User: The target is an OmpR/PhoB-type domain-containing protein from Serratia.

Target sequence: MDRKKLFGFWVEPDLQIDVKHNRIVRLSTDKPSANFSCAIVSLKEVTMAILTYLLKHAGDKYVSRQELLSEVIGKMNYSSSNQFLWQELKELKLKLALLGISEEIIITSRSKGISISRGDIKTLYY

Starting minibinder: DVAEALAELFDSSAQREKFRKGLSELLKNVPDGWVRFRVERDGNELRIIILDDDGEEVDSYTLELD

Predicted structure:
Amino acid sequence: MDRKKLFGFWVEPDLQIDVKHNRIVRLSTDKPSANFSCAIVSLKEVTMAILTYLLKHAGDKYVSRQELLSEVIGKMNYSSSNQFLWQELKELKLKLALLGISEEIIITSRSKGISISRGDIKTLYY
Amino acid sequence: DVAEALAELFDSSAQREKFRKGLSELLKNVPDGWVRFRVERDGNELRIIILDDDGEEVDSYTLELD
Repeated sequence: MDRKKLFGFWVEPDLQIDVKHNRIVRLSTDKPSANFSCAIVSLKEVTMAILTYLLKHAGDKYVSRQELLSEVIGKMNYSSSNQFLWQELKELKLKLALLGISEEIIITSRSKGISISRGDIKTLYY
Repeated sequence: DVAEALAELFDSSAQREKFRKGLSELLKNVPDGWVRFRVERDGNELRIIILDDDGEEVDSYTLELD
């Protein structure tokens, strides 16, 4: 069994998901060379766990609400209710908006569940 | 854009990944909000320079790409 430790994700074109520190960092540059800015937001542990699950499992398809409730929220000993999930998804969307992202990355559908609208996701390990 | 800036600084995807992970560790004690920094490279040594709002250095770190 490979014992690789998850560091996080790189989500093209500009997002670093730092699972160890429960943070999302958006990189930007004003110049074509070596000057950068970044925006940093912090997530609660459960909110990061939801994001991580979606990044692993919601490529070109939806992850159902029931799957998130059972595989993430319930396993973390939180109330496995749709109300709790809805509040956590709202929090995640607000944090992403604070990074200055104008498009909606987290897509919700009442009938299909939740998906990620960004395509190129790279998993990073220690 | 960011992809072009990273491609100009680094020779390989492995170096870019090393930078991304190193940056996250360096930023762990930086508060939420906006941070500006400059990257200077000398061979396998990378210097990351944290800047204030006036563009003045307030801290710096070294990261080895190998």

Advisor: The structures and binding effects discussed here may be plausible, but all are computed, not measured.

User: What does F19E+S24T+L27I do to the binder?

Advisor: Predicted affinity falls sharply, so the starting design remains the template. There, binder Ser24 hydrogen-bonds to target Gln16, binder Leu27 rests against target Ile40, and binder Phe19 grazes target Leu27. The mutant has no reliable docked arrangement, which leaves the cause unclear.

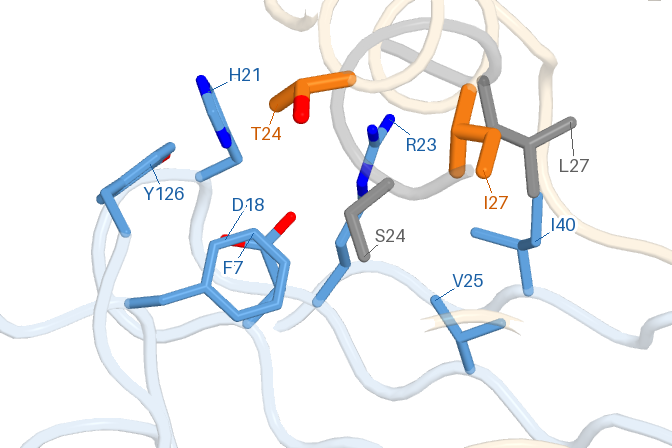
S24T+L27I near target Phe7, Arg23 and Ile40, with old side chains gray, new ones orange and target residues blue. Throughout, dashed lines are the polar contacts of just the one model drawn; the description keeps to bonds found in a majority of the models.

User: What about D32I+R36N+F37W?

Advisor: This is expected to reduce affinity greatly, and no dependable pose emerges. In the template, binder Asp32 forms a salt bridge with target Arg23 and hydrogen-bonds to target Ser42. Isoleucine can do neither, though enlarging binder Phe37 beside target Phe36 and Cys38 may also hurt.

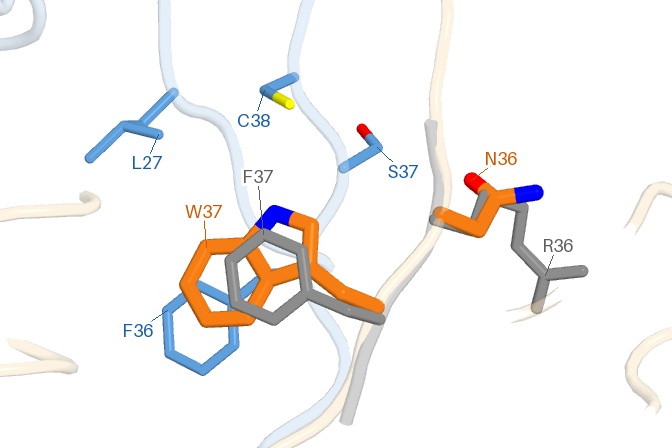
R36N+F37W beside target Phe36, Ser37 and Cys38.

User: And A3R+E8L+R20F?

Advisor: Predicted affinity rises, and this mutant becomes the template. Binder Arg3 gains a salt bridge with target Glu12, and binder Leu8 meets target Pro32. Binder Phe20 keeps the arginine's contacts with target Trp10 and Gln16 while adding Leu124, a greasy patch that plausibly suits a ring. Any of these edits could contribute.

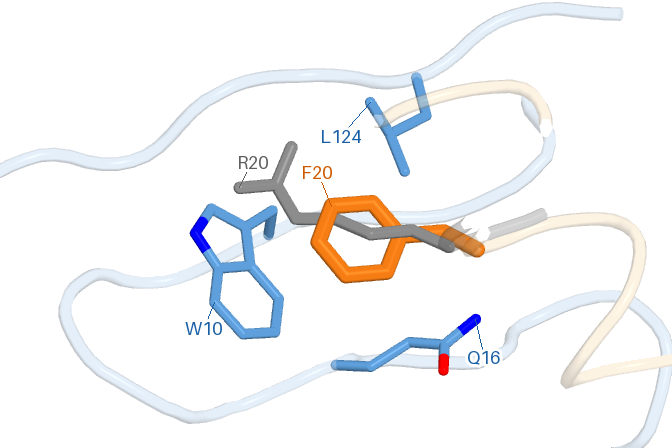
R20F with target Trp10, Gln16 and Leu124.

User: How does E17T+R36P compare?

Advisor: It is expected to enhance affinity, so both edits join the template. The contacts offer little explanation: binder Thr17 lies against target Leu124 as glutamate did, and binder Pro36 is as peripheral as arginine was. Elsewhere, binder Leu6 regains a contact with target Phe36 that the previous template had lost.

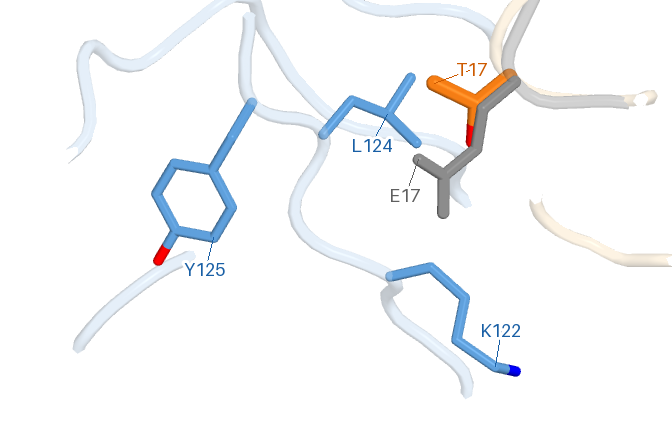
E17T near target Lys122, Leu124 and Tyr125.

User: What happens with F19I+G33A+V39I?

Advisor: Predicted affinity drops steeply. Binder Ile19 loses phenylalanine's light touch on target Leu27, while binder Ala33 keeps its backbone bond to target Ile40. Binder Ile39 still meets target Phe36 but loses valine's backbone bond to target Ala34, perhaps loosening the pairing between binder and target strands.

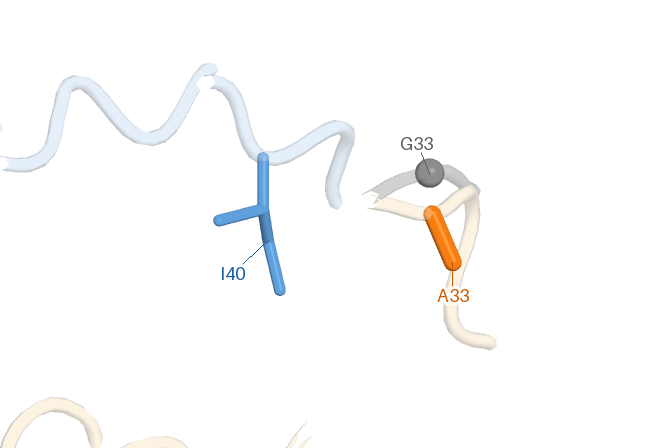
G33A beside target Ile40.

User: What does R3E+R16Y+K21R give?

Advisor: Predicted affinity falls. Binder Glu3 puts a negative charge near target Glu12, which is probably repulsive, and binder Tyr16 loses arginine's faint contacts. Binder Arg21 stays against target Phe7 and Tyr126 but lacks lysine's hydrogen bond to the backbone of target Tyr125.

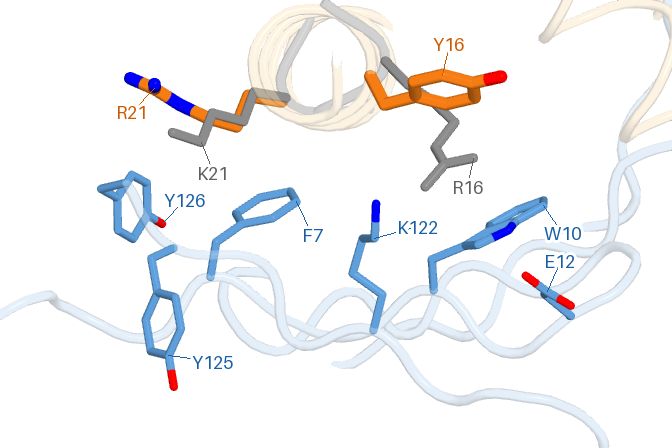
R16Y+K21R near target Phe7, Trp10, Glu12 and Tyr126.

User: How about E4F+L6R+V30A?

Advisor: These edits are expected to reduce affinity substantially. Binder Phe4 picks up target Leu27 and Phe36, and binder Ala30 keeps its backbone bond to target Arg23. However, binder Arg6 abandons leucine's contacts with target Trp10 and Phe36, suggesting that this aromatic surface prefers a nonpolar partner.

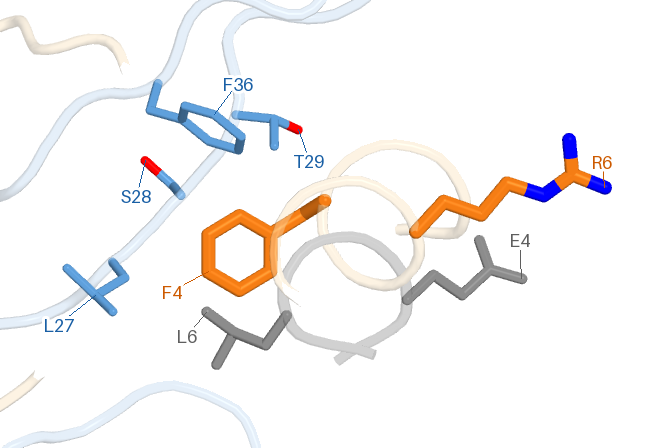
E4F+L6R near target Leu27 and Phe36, with the old binder laid onto the new pose.

User: And D1N+L6I+V30T?

Advisor: Predicted affinity declines. Binder Asn1 loses aspartate's marginal contacts, while binder Thr30 adds one with target Ile40. Binder Ile6 still touches target Phe36 but no longer Trp10, so leucine's shape may matter as well as its greasiness.

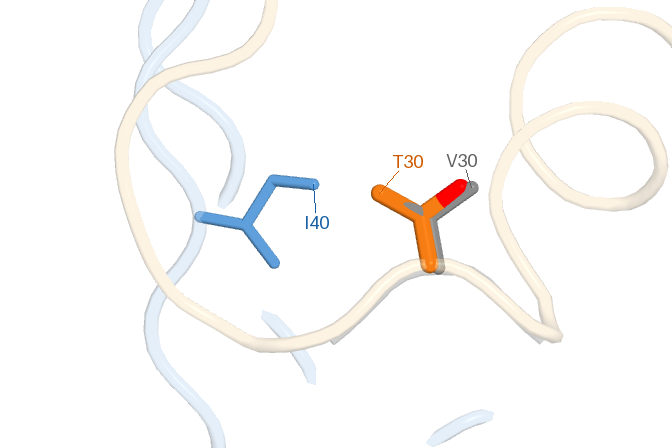
V30T beside target Ile40.

User: What is the effect of V2I+D32L+F37M?

Advisor: Predicted affinity falls a long way, even though binder Ile2 touches more of the target. Binder Leu32 still lies along target Ile40, Val41 and Ser42, but without aspartate's salt bridge and hydrogen bonds. Binder Met37 also loses phenylalanine's reach to target Leu27. Extra nonpolar contact apparently cannot offset these losses.

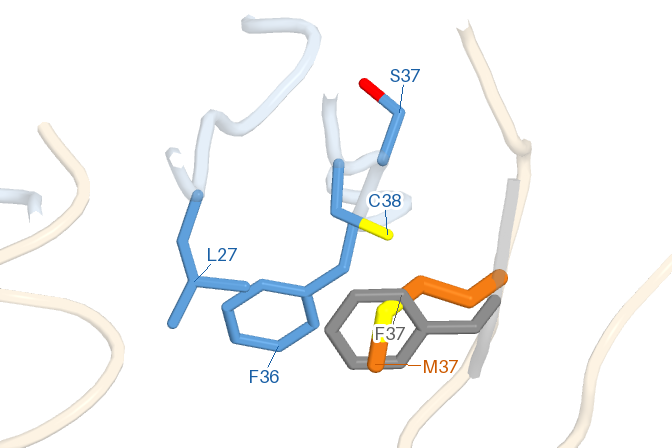
F37M with target Leu27, Phe36, Ser37 and Cys38.

User: What about L27R+P31A+R38N?

Advisor: The mutant is expected to reduce affinity markedly. Binder Arg27 gains a hydrogen bond to target Gln16 but loses leucine's contact with target Cys38. Placing a charge against nonpolar target Val25 and Ile40 may be costly. Binder positions 31 and 38 remain at the fringe of the interface.

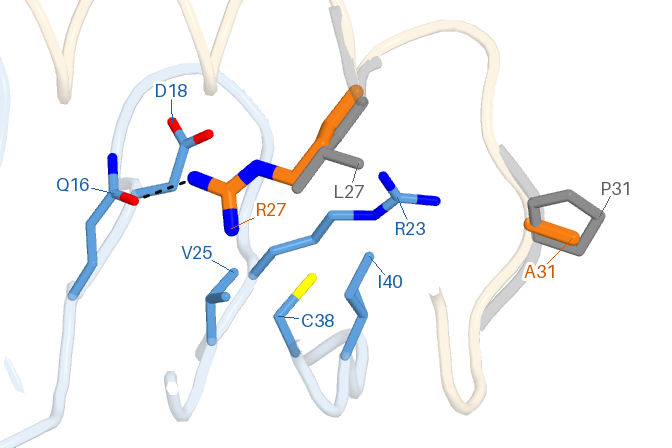
L27R+P31A near target Gln16, Arg23, Val25 and Ile40.

User: How does K21A+L23H fare?

Advisor: Predicted affinity plunges, and the mutant cannot be placed with confidence. Alanine is probably too short to cover target Phe7 and Tyr126 as binder Lys21 does. Binder Leu23 only brushes the target, so histidine there might instead disturb the binder's own fold.

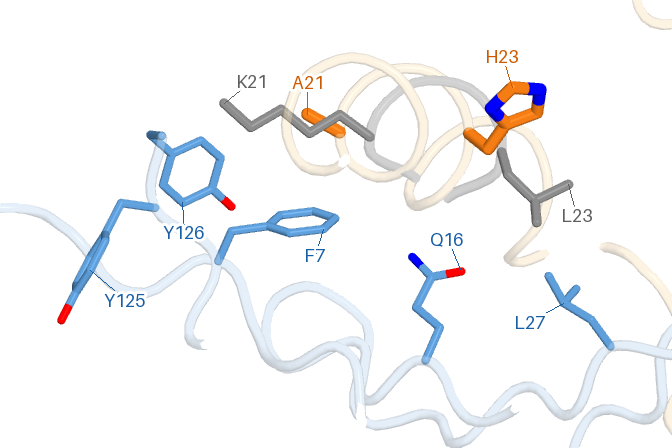
K21A+L23H near target Phe7, Gln16 and Tyr126, with the mutant laid onto the template's pose.

User: And L23I+S24R+D32R?

Advisor: A large fall in affinity is predicted, again without a trustworthy pose. Binder Arg32 would face target Arg23 with a like charge. Arginine may also be too bulky to replace binder Ser24, which in the template hydrogen-bonds to target Asp18 and His21.

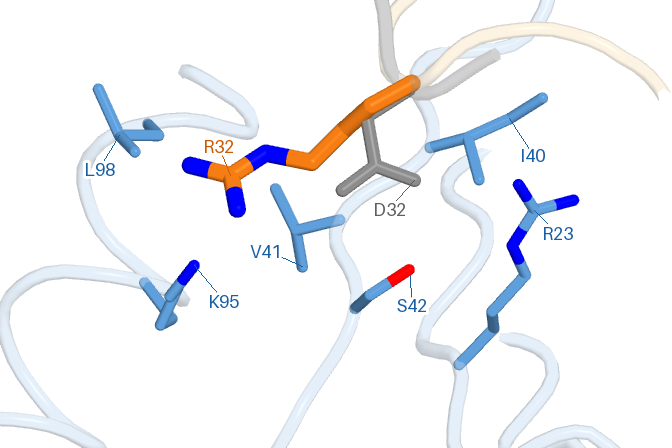
D32R near target Arg23, Ile40 and Ser42, with the mutant laid onto the template's pose.

User: What does F20R+W34F do?

Advisor: It is expected to reduce affinity. Binder Phe34 touches target Ala39 just as tryptophan did. Restoring binder Arg20 keeps target Trp10 in contact but gives up packing against target Gln16 and Leu124, which supports a preference for a ring here.

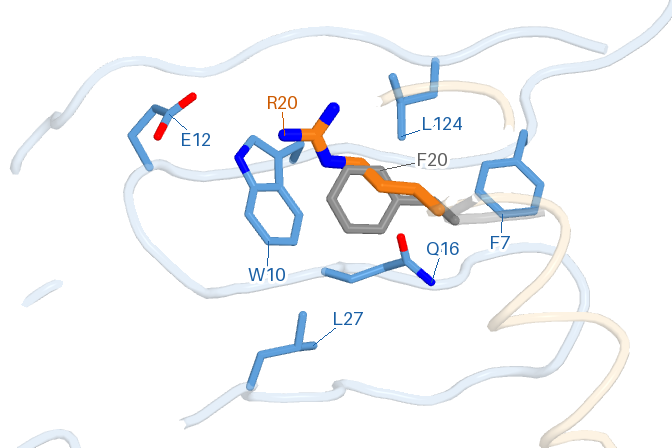
F20R with target Trp10, Gln16 and Leu124.

User: How about F20H+K21I+W34H?

Advisor: Predicted affinity rises, making this the new template. Binder His20 preserves the ring's packing against target Trp10, Gln16 and Leu124, and now hydrogen-bonds to Gln16 through its side chain. Binder Ile21 covers target Phe7 and Tyr126, so lysine's bond to target Tyr125 appears dispensable. Binder His34 retains target Ala39. No edit can be credited alone.

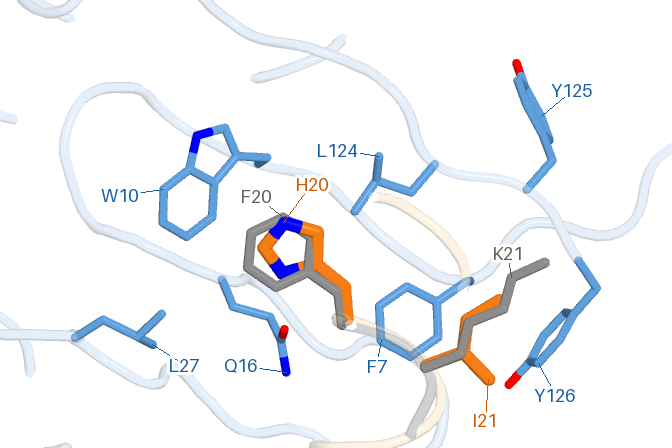
F20H+K21I near target Phe7, Trp10, Gln16, Leu124 and Tyr126.

User: What happens with V2S+L23N+D32Y?

Advisor: Predicted affinity falls heavily, and the binder shifts on the target. Binder Ser2 loses valine's contacts with target Trp10, Leu27 and Ser28. Binder Tyr32 touches target Val41 and Leu98 but forfeits the polar links to Arg23 and Ser42. A new hydrogen bond from binder Asn23 to target His21 evidently does not compensate.

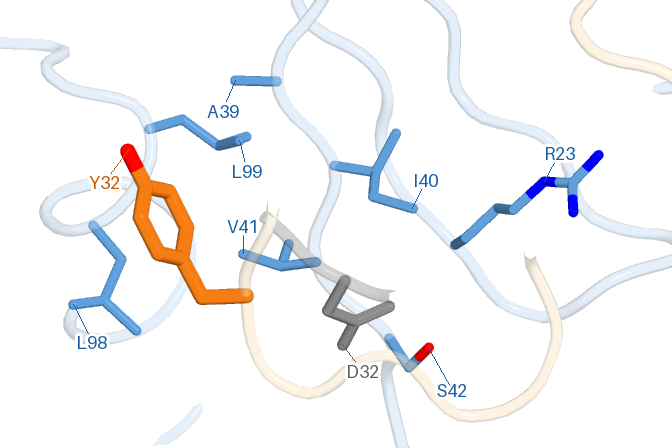
D32Y near target Arg23, Val41, Ser42 and Leu98.

User: And R3L+E25A?

Advisor: Predicted affinity is essentially unchanged, and the template stays. Binder Leu3 trades the salt bridge with target Glu12 for packing against target Trp10, Glu12 and Pro13. Binder Ala25 loses glutamate's bridge with target Lys20. Either these bridges add little or the new packing makes up for them.

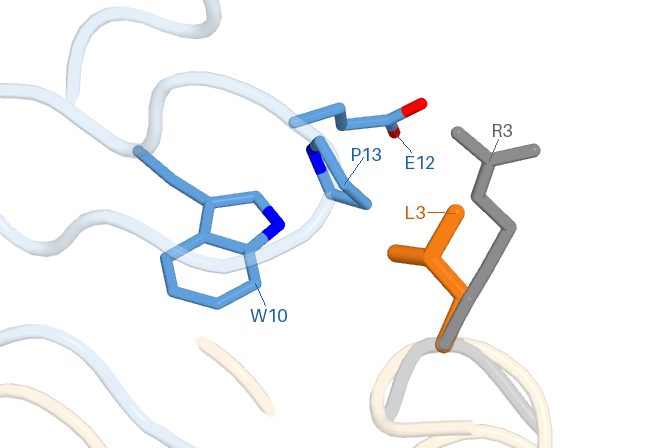
R3L with target Trp10, Glu12 and Pro13.

User: Which design is best overall, and what does this target want?

Advisor: The best carries A3R+E8L+E17T+R20H+K21I+W34H+R36P. It has a confidently modelled interface and is expected to enhance affinity greatly over the start.

Its sequence is: DVREALALLFDSSAQRTKFHIGLSELLKNVPDGHVPFRVERDGNELRIIILDDDGEEVDSYTLELD

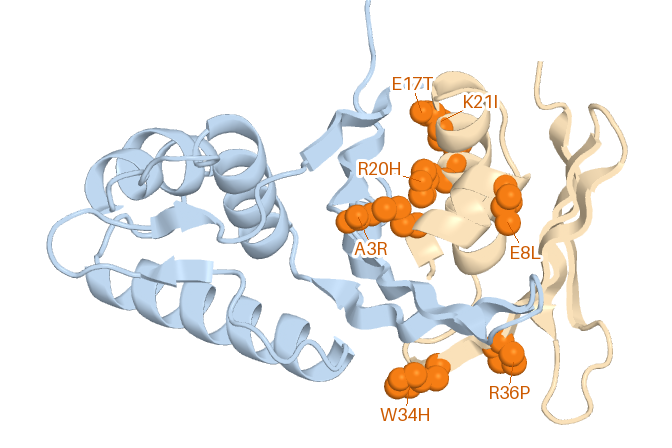
The whole final complex, with the target pale blue, the binder pale orange and side chains that differ from the start as orange spheres.

Because the edits came in groups, the preferences at individual positions are inferences. The predictions favor a binder strand that pairs through Gly33, Val35 and Phe37 with target Ile40, Cys38 and Phe36. Just before that strand, they favor binder Asp32 facing target Arg23 and Ser42: every mutant replacing it has far lower predicted affinity.

On the binder's helices, they favor nonpolar Val2 and Leu6 against target Trp10, Leu27 and Phe36, and a ring at position 20 spanning target Trp10, Gln16 and Leu124. Binder position 21 suits a side chain such as isoleucine that covers target Phe7 and Tyr126. Small, polar binder Ser24 suits target Asp18 and His21, and binder Leu27 suits target Val25 and Ile40.

The predictions disfavor arginine at binder positions 6 and 27, and like charges facing target Glu12 or Arg23. They also caution against replacing binder Phe37, or even Phe19 and Leu23, which make little contact with the target but may support the fold.